A binder for this site has to cover greasy methionine, leucine and isoleucine side chains while also satisfying an acidic helix and the exposed backbone of neighboring loops. The target was a glutaredoxin family protein from Psychrobacter, and the binder was a nanobody. All structures and binding changes here were predicted by computation, not observed.

Target sequence: MHNDNNIEVLRARVIAASPNLNTTENSNQWWLLGTSGCHLCDIAEQIITQFQAVQPISYQYVDIADFDETLMMEFATTIPVILTPSKRLDYPFSVMDLQQLLAHN

Starting nanobody: QVQLVESGGGLVQAGGSLRLSCAASGYTGSINIMGWYRQAPGKERELVAGILVGVGKSYYADSVKGRFTISRDNAKNTVYLQMNSLKPEDTAVYYCAALDNGYVRKDYWGQGTQVTVSS

Predicted complex (target, then binder):
Amino acid sequence: MHNDNNIEVLRARVIAASPNLNTTENSNQWWLLGTSGCHLCDIAEQIITQFQAVQPISYQYVDIADFDETLMMEFATTIPVILTPSKRLDYPFSVMDLQQLLAHN
Amino acid sequence: QVQLVESGGGLVQAGGSLRLSCAASGYTGSINIMGWYRQAPGKERELVAGILVGVGKSYYADSVKGRFTISRDNAKNTVYLQMNSLKPEDTAVYYCAALDNGYVRKDYWGQGTQVTVSS
């Protein structure tokens, strides 16, 4: 997992790049970064949905195609990516990895 | 399972233009990115340009912005790199690359095509 200070800056850049992203009501919300045509991104959504059946988390799908070019390039080859308020988790991940992510958030 | 074939490299004088082509064949349905990298002698391979296949959005290394244009012909699974205002520092082997993001992330690379820009 990445350093917490780096994640705070990264989330601020994502907020600036994503006009539809609501951050005021869901400060603990997870973001799933992906894009259309990314089949692994669909698999990641399925894994999160499985996790939601047993843990009350919420997430937003964030399309990296909405980002400015520089930020998009940082994720283009690593999506799907989960960003929490403090952690980054790159695919591959399992439901157990999401449990650890939640426990140490 | 994906094969990439580049063409269009060669020798050109500074200020000139070249157009590279990359045709993808095989099982291409889950390719998420196609793009171009280059490697000059003694240097690391570096990104030149890429395109997100699903949405069609392109991106470029700072060193080539305004001079190079990537484009894609969806019907032929072919990407192009139009290189204008070439400089000697653009001299490199240019590689086509494809990222398959289906069930396991996997990179595919062409064999490369030499571009030489003389002063």

Numbering runs sequentially along each chain, without an antibody scheme. Each step changed the parent sequence, meaning the best nanobody up to that point. The changes came in pairs, so neither partner's effect was isolated.

Adding Y59R and G102I was predicted to make binding far weaker. In CDR2, Y59 had lain against target E69, M72, M73 and A76, while G102 in CDR3 skimmed target H39, L40 and I43. The variant could not be placed reliably. Arginine might seem a match for E69, but it probably covered the methionines poorly.

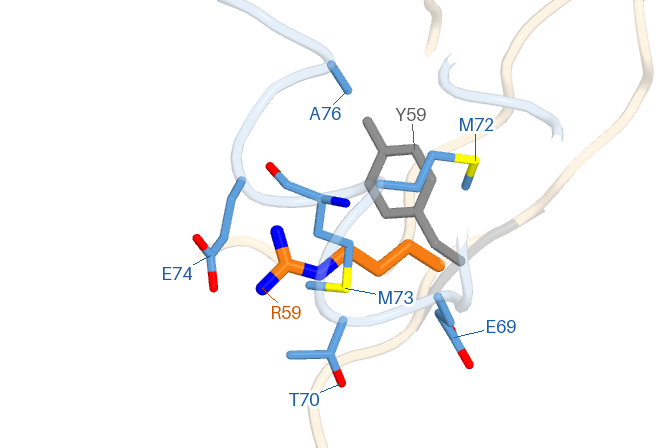
Y59R overlaid on the parent's pose near target E69, M72, M73 and A76, with the old side chain gray, the new one orange and target residues blue. Throughout, dashed lines are the polar contacts of just the one model drawn; the discussion ignores those that don't recur across predictions.

For K57R with R105H, the computed call was improved binding. In CDR2, R57 kept lysine's hydrogen bonds to the backbone of target A65 and F67. In CDR3, H105 gave up arginine's backbone bonds to target T78 and Y91, kept the one to I79, and added contact with L40. Binder N101 lost its own bond to I79. A compact ring may have suited this partly greasy spot, and the pair became the parent sequence.

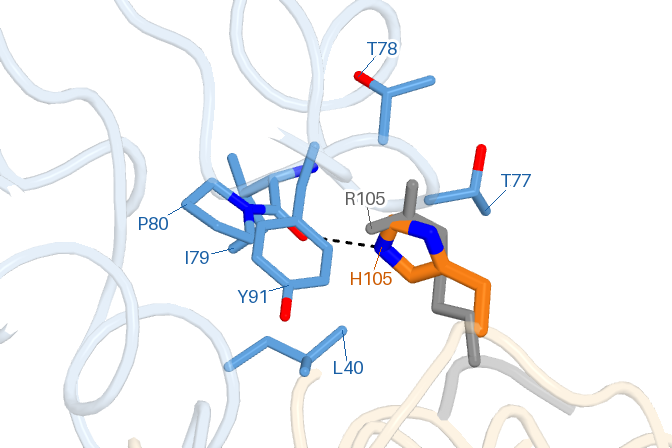
R105H beside target L40, T78, I79 and Y91.

With R57V and N101D, the complex was expected to be far less stable, and no dependable pose emerged. Valine could not replace R57's side-chain hydrogen bonds. N101 in CDR3 had rested on target L40 and bonded to it backbone to backbone, so aspartate may also have put a charge somewhere poorly solvated.

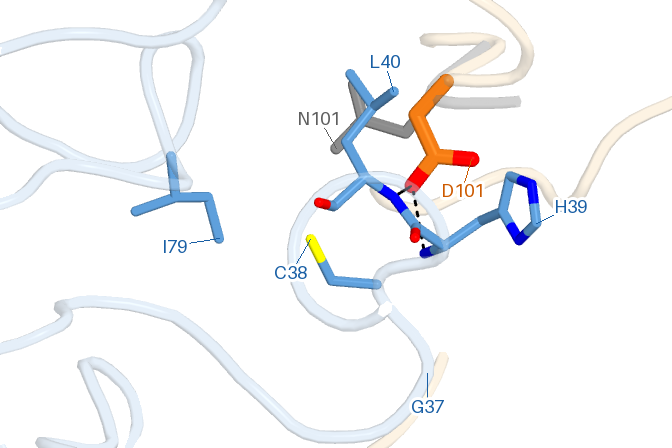
N101D near target C38, H39, L40 and I79.

Following N101E and Y103I, the target was predicted to be bound worse. E101 still touched target L40 but lost the backbone hydrogen bond, a plausible cause. At CDR3 position 103, both residues only grazed target L40 and Y91.

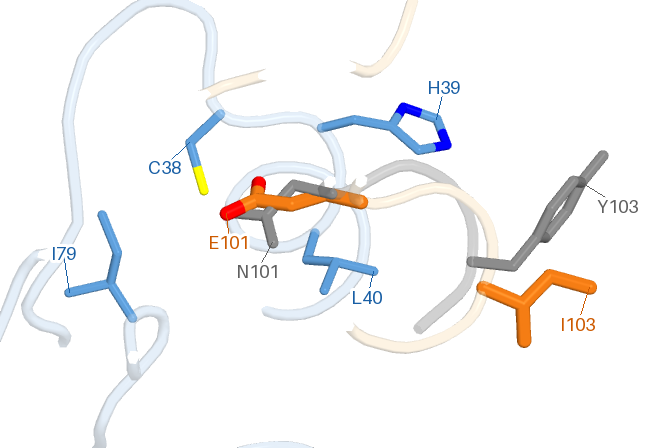
N101E and Y103I with target C38, H39, L40 and I79.

Engineered into the parent sequence, Y59L and Y103F greatly loosened predicted binding, leaving no trustworthy pose. Binder position 103 had little contact to lose, so I suspect leucine could not span the target helix from E69 to A76 as tyrosine had.

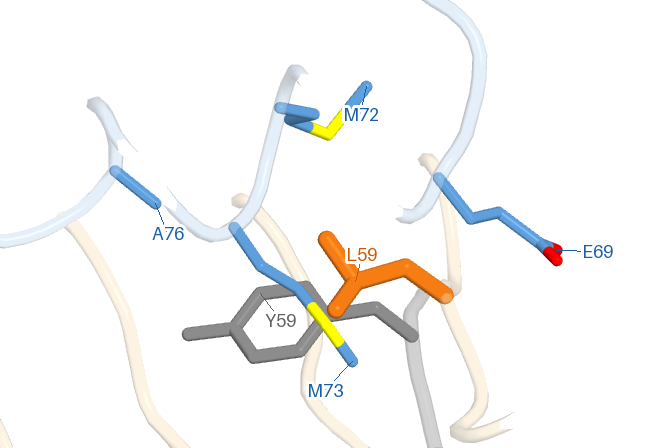
Y59L against target E69, M72, M73 and A76.

Put simply, Y59F with Y103W made the modelled binder stick far less tightly. Again its placement was uncertain. Phenylalanine kept the ring, so either the missing hydroxyl mattered or the bulky tryptophan interfered.

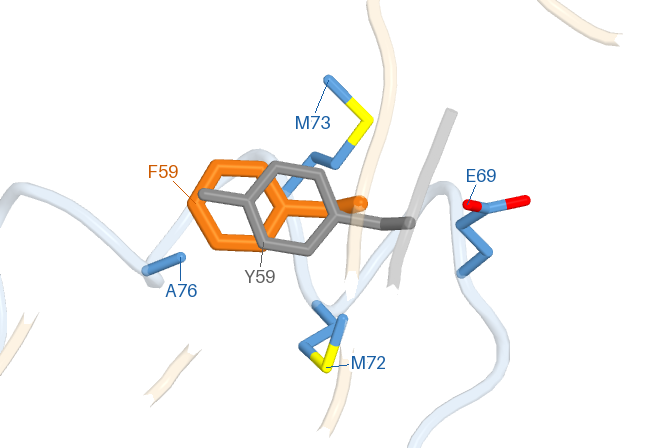
Y59F against target E69, M72, M73 and A76.

Adding L52P and G102R was expected to weaken binding sharply, and the model found no convincing arrangement. L52 in CDR2 had touched target M72, and G102's backbone had hydrogen-bonded to target H39. Proline may have distorted the CDR2 strand, while arginine may have crowded a close backbone approach.

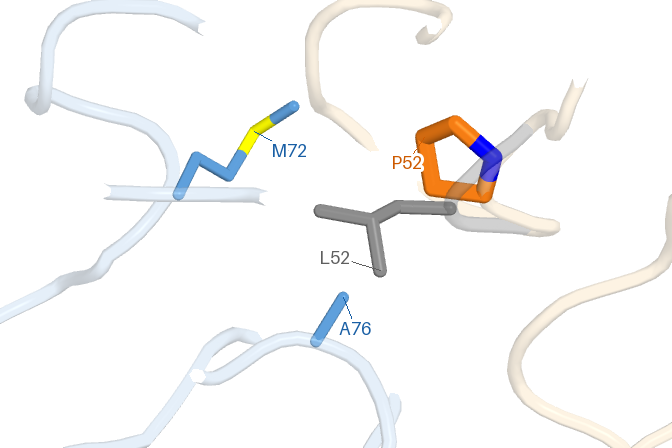
L52P overlaid on the parent's pose beside target M72 and A76.

For G102K with Y103W, the prediction was weakened binding. K102 kept the backbone bond to target H39 and leaned against that residue, and W103 reached target I43. However, binder N32 lost target C38 and binder Y59 lost target A76, suggesting that the added bulk shifted the rest of the interface.

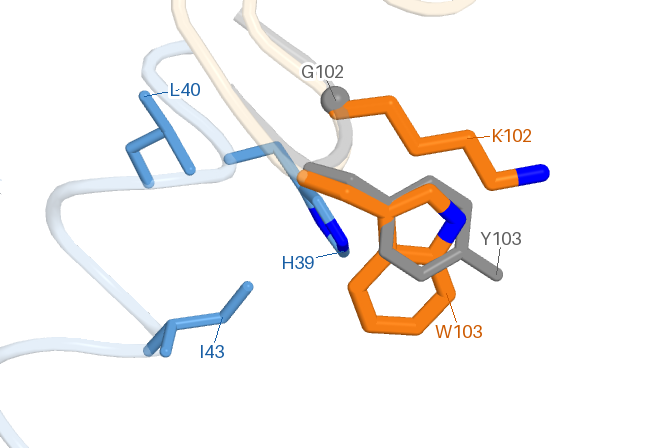
G102K and Y103W near target H39, L40 and I43.

Given L99A and N101W, the computed complex was much less stable, with no settled pose. Alanine shortened the CDR3 side chain that had met target T77. Tryptophan was probably too large for the space N101 occupied against target L40.

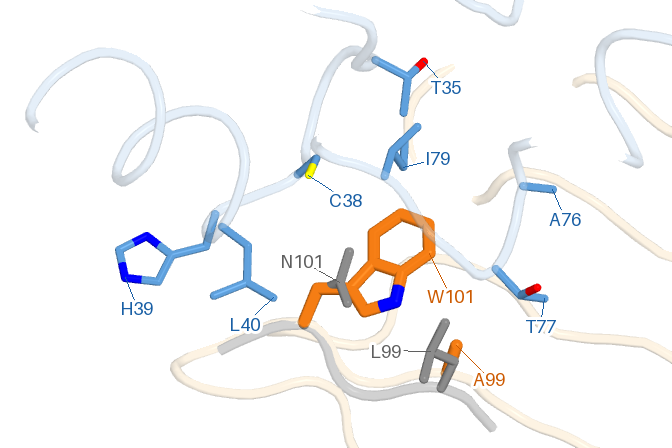
N101W and L99A among target C38, H39, L40, T77 and I79.

After I33F and L99V, the target was predicted to be held far more weakly. F33 in CDR1 still met target A76 and T77, and V99 still met T77. Elsewhere, binder H105 lost its packing with target L40 and T78, and binder Y59 lost A76. New contacts, including binder hydrogen bonds to the backbone of target T77 and I79, did not compensate. The larger ring may have wedged the surfaces apart.

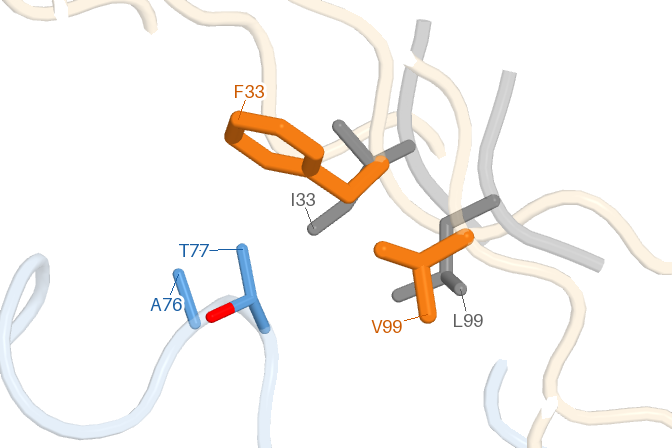
I33F and L99V beside target A76 and T77.

Introduced together, N32L and G54A tightened predicted binding. In CDR1, L32 kept asparagine's contact with target C38 and also reached I79, a sensible nonpolar match. A54 in CDR2, like glycine, only brushed target S36 and G37. Binder N101 gained a hydrogen bond to the backbone of target H39. Leucine offered the more obvious explanation, and both changes were carried forward.

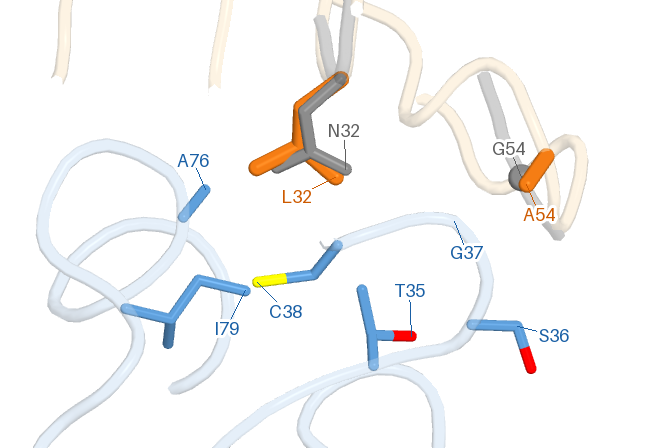
N32L and G54A near target S36, G37, C38 and I79.

In short, I33M with L52H made the binder stick less tightly in the model. M33 moved from target A76 and T77 to M72, while H52 left M72 for A65 and a hydrogen bond with T35. Binder R57 lost target M72 and binder Y59 lost M73. The new polar contacts apparently did not repay the disturbed methionine packing.

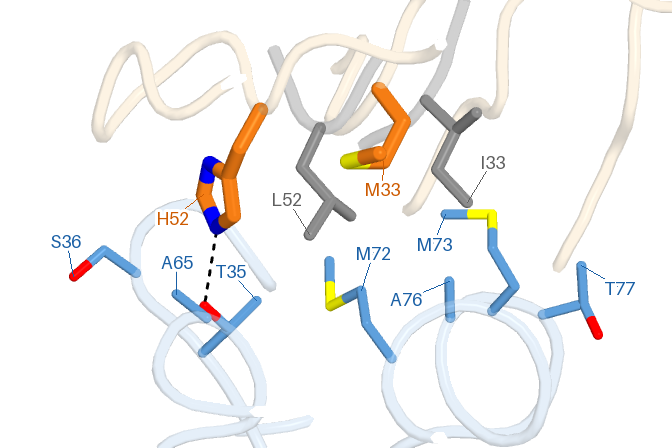
L52H and I33M among target T35, A65, M72, A76 and T77.

Adding A54L and Y59F was predicted to weaken binding greatly. L54 gained contact with target S36, and F59 kept all of tyrosine's packing partners. Yet binder Y60 lost its backbone bond to target E69, and binder N101 lost its bond to target H39. Either change could have nudged the pose, and the contacts did not show which.

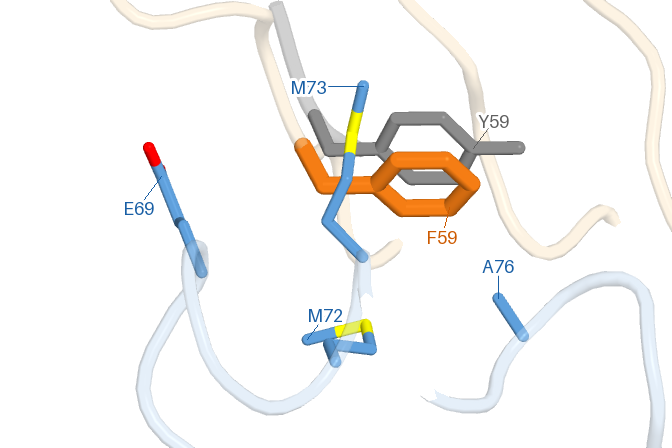
Y59F with target E69, M72, M73 and A76.

The computed call on R57Y with G102Q was much weaker binding. The nanobody adopted a different pose, with Y57 against target I15 and T23 and Q102 making no lasting contact. Losing the bonds to the backbone of target A65 and F67 may have removed an anchor.

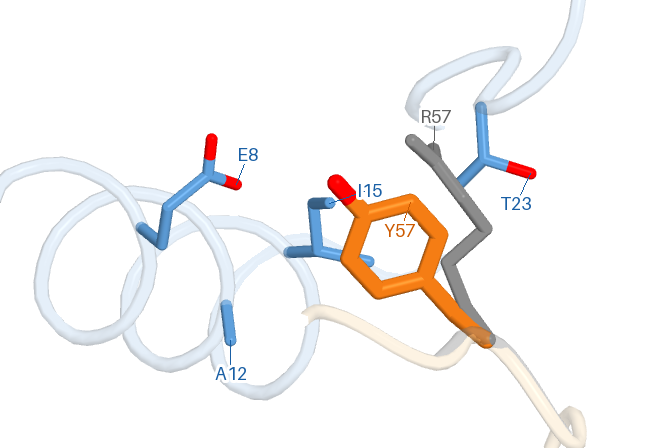
R57Y near target I15 and T23, with the old binder overlaid on the new pose.

With L52P and Y59R, the complex was expected to be far less stable and could not be positioned with confidence. Both original side chains had covered target M72, so this pair probably stripped away much of its nonpolar cover.

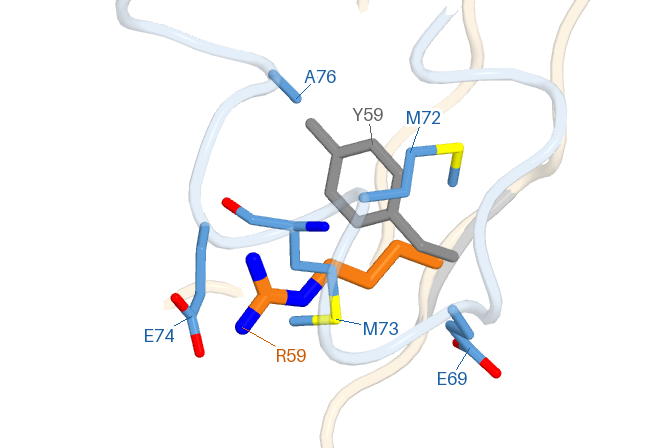
Y59R overlaid on the parent's pose near target E69, M72, M73 and A76.

Following V55F and H105M, modelled binding was far worse, without a reliable pose. V55 in CDR2 had fitted against target S36 and A65, where phenylalanine may have been too big. Methionine could not reproduce H105's side-chain hydrogen bond to the backbone of target I79.

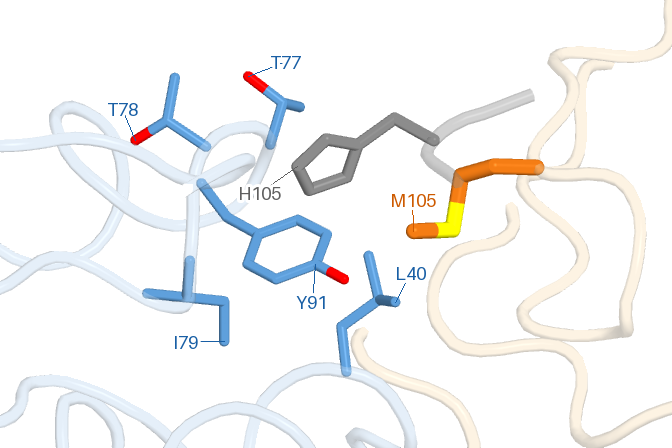
H105M overlaid on the parent's pose near target L40, T78 and I79.

Built into the parent sequence, I33V and Y103R tightened predicted binding, and both were kept. V33 retained target A76 but let go of T77, while R103 stayed as peripheral as tyrosine. Binder L52 gained target I64, and framework L47 gained target M73. The smaller valine may have let the surfaces settle together, although the L47 contact had also appeared in losing variants.

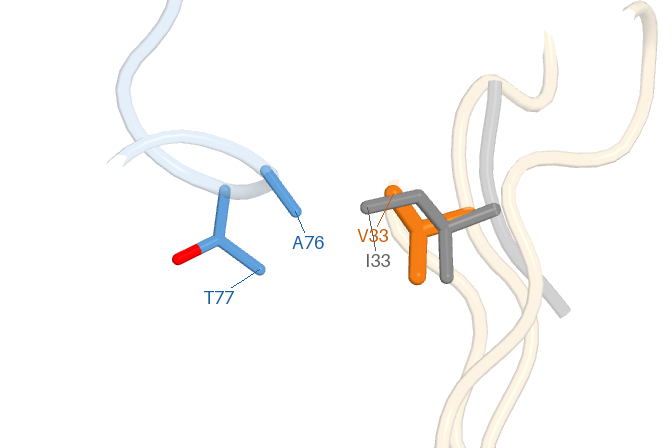
I33V beside target A76 and T77.

Simply put, S58E with Y59N was predicted to make the binder stick far less well. N59 still touched target E69, M72 and M73 but no longer reached A76, and binder L52 and V55 lost target I64 and A65 respectively. E58 in CDR2 sat just at the edge of target E69, where like charges may have repelled.

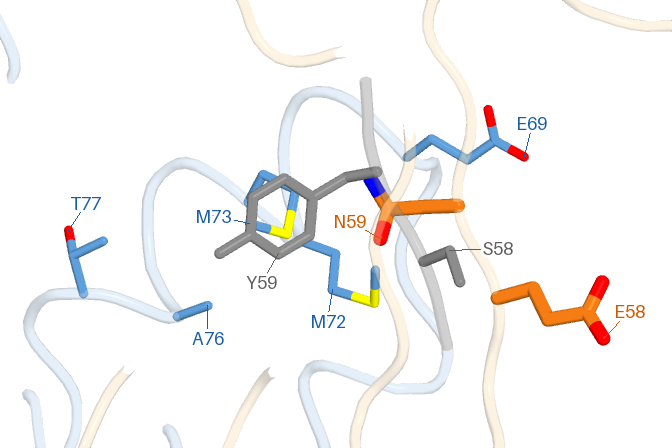
Y59N and S58E near target E69, M72, M73 and A76.

Adding V33F and G102V was expected to make binding far weaker. F33 shifted from target A76 to M72 and M73, and V102 made only glancing contact with target H39 and L40. Binder R57 lost its bond to the backbone of target F67, and binder L52 lost I64. As with the earlier phenylalanine, extra bulk at binder position 33 seemed to displace other contacts.

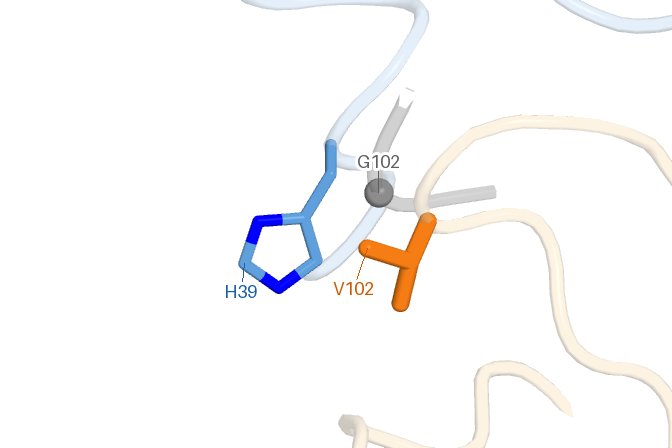
G102V beside target H39.

The best design overall carried N32L, I33V, G54A, K57R, Y103R and R105H. It was predicted to bind far better than the starting nanobody, with a confidently modelled interface.

Final nanobody: QVQLVESGGGLVQAGGSLRLSCAASGYTGSILVMGWYRQAPGKERELVAGILVAVGRSYYADSVKGRFTISRDNAKNTVYLQMNSLKPEDTAVYYCAALDNGRVHKDYWGQGTQVTVSS

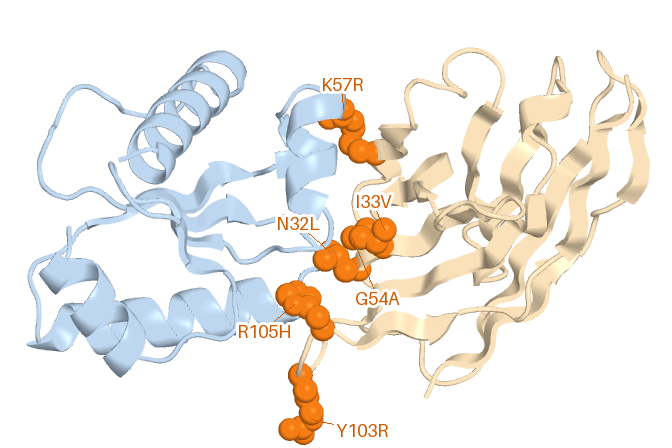
The final complex, with the target pale blue, the binder pale orange and side chains that differ from the start shown as orange spheres.

Across these paired changes, the predictions favored nonpolar cover over the target's M72, M73 and A76, supplied by binder Y59, L52, L47 and a small V33. Beside that patch, they favored a long donor such as R57 for the backbone of target A65 and F67, with a compact V55 nearby. The binder framework held target E69 through a K65 salt bridge and the Y60 backbone.

Around target C38, H39, L40 and I79, the favored binder residues were aliphatic L32, small neutral N101, and H105, which combined packing with a backbone hydrogen bond. Binder L99 covered target T77, and peripheral position 103 accepted arginine. Every variant that replaced binder Y59, L52, L99, N101 or G102 was predicted to bind worse, so those are best left alone. The predictions also argued against bulk at binder position 33, losing the donor at 57 or 105, and placing acidic side chains at 101 or next to target E69.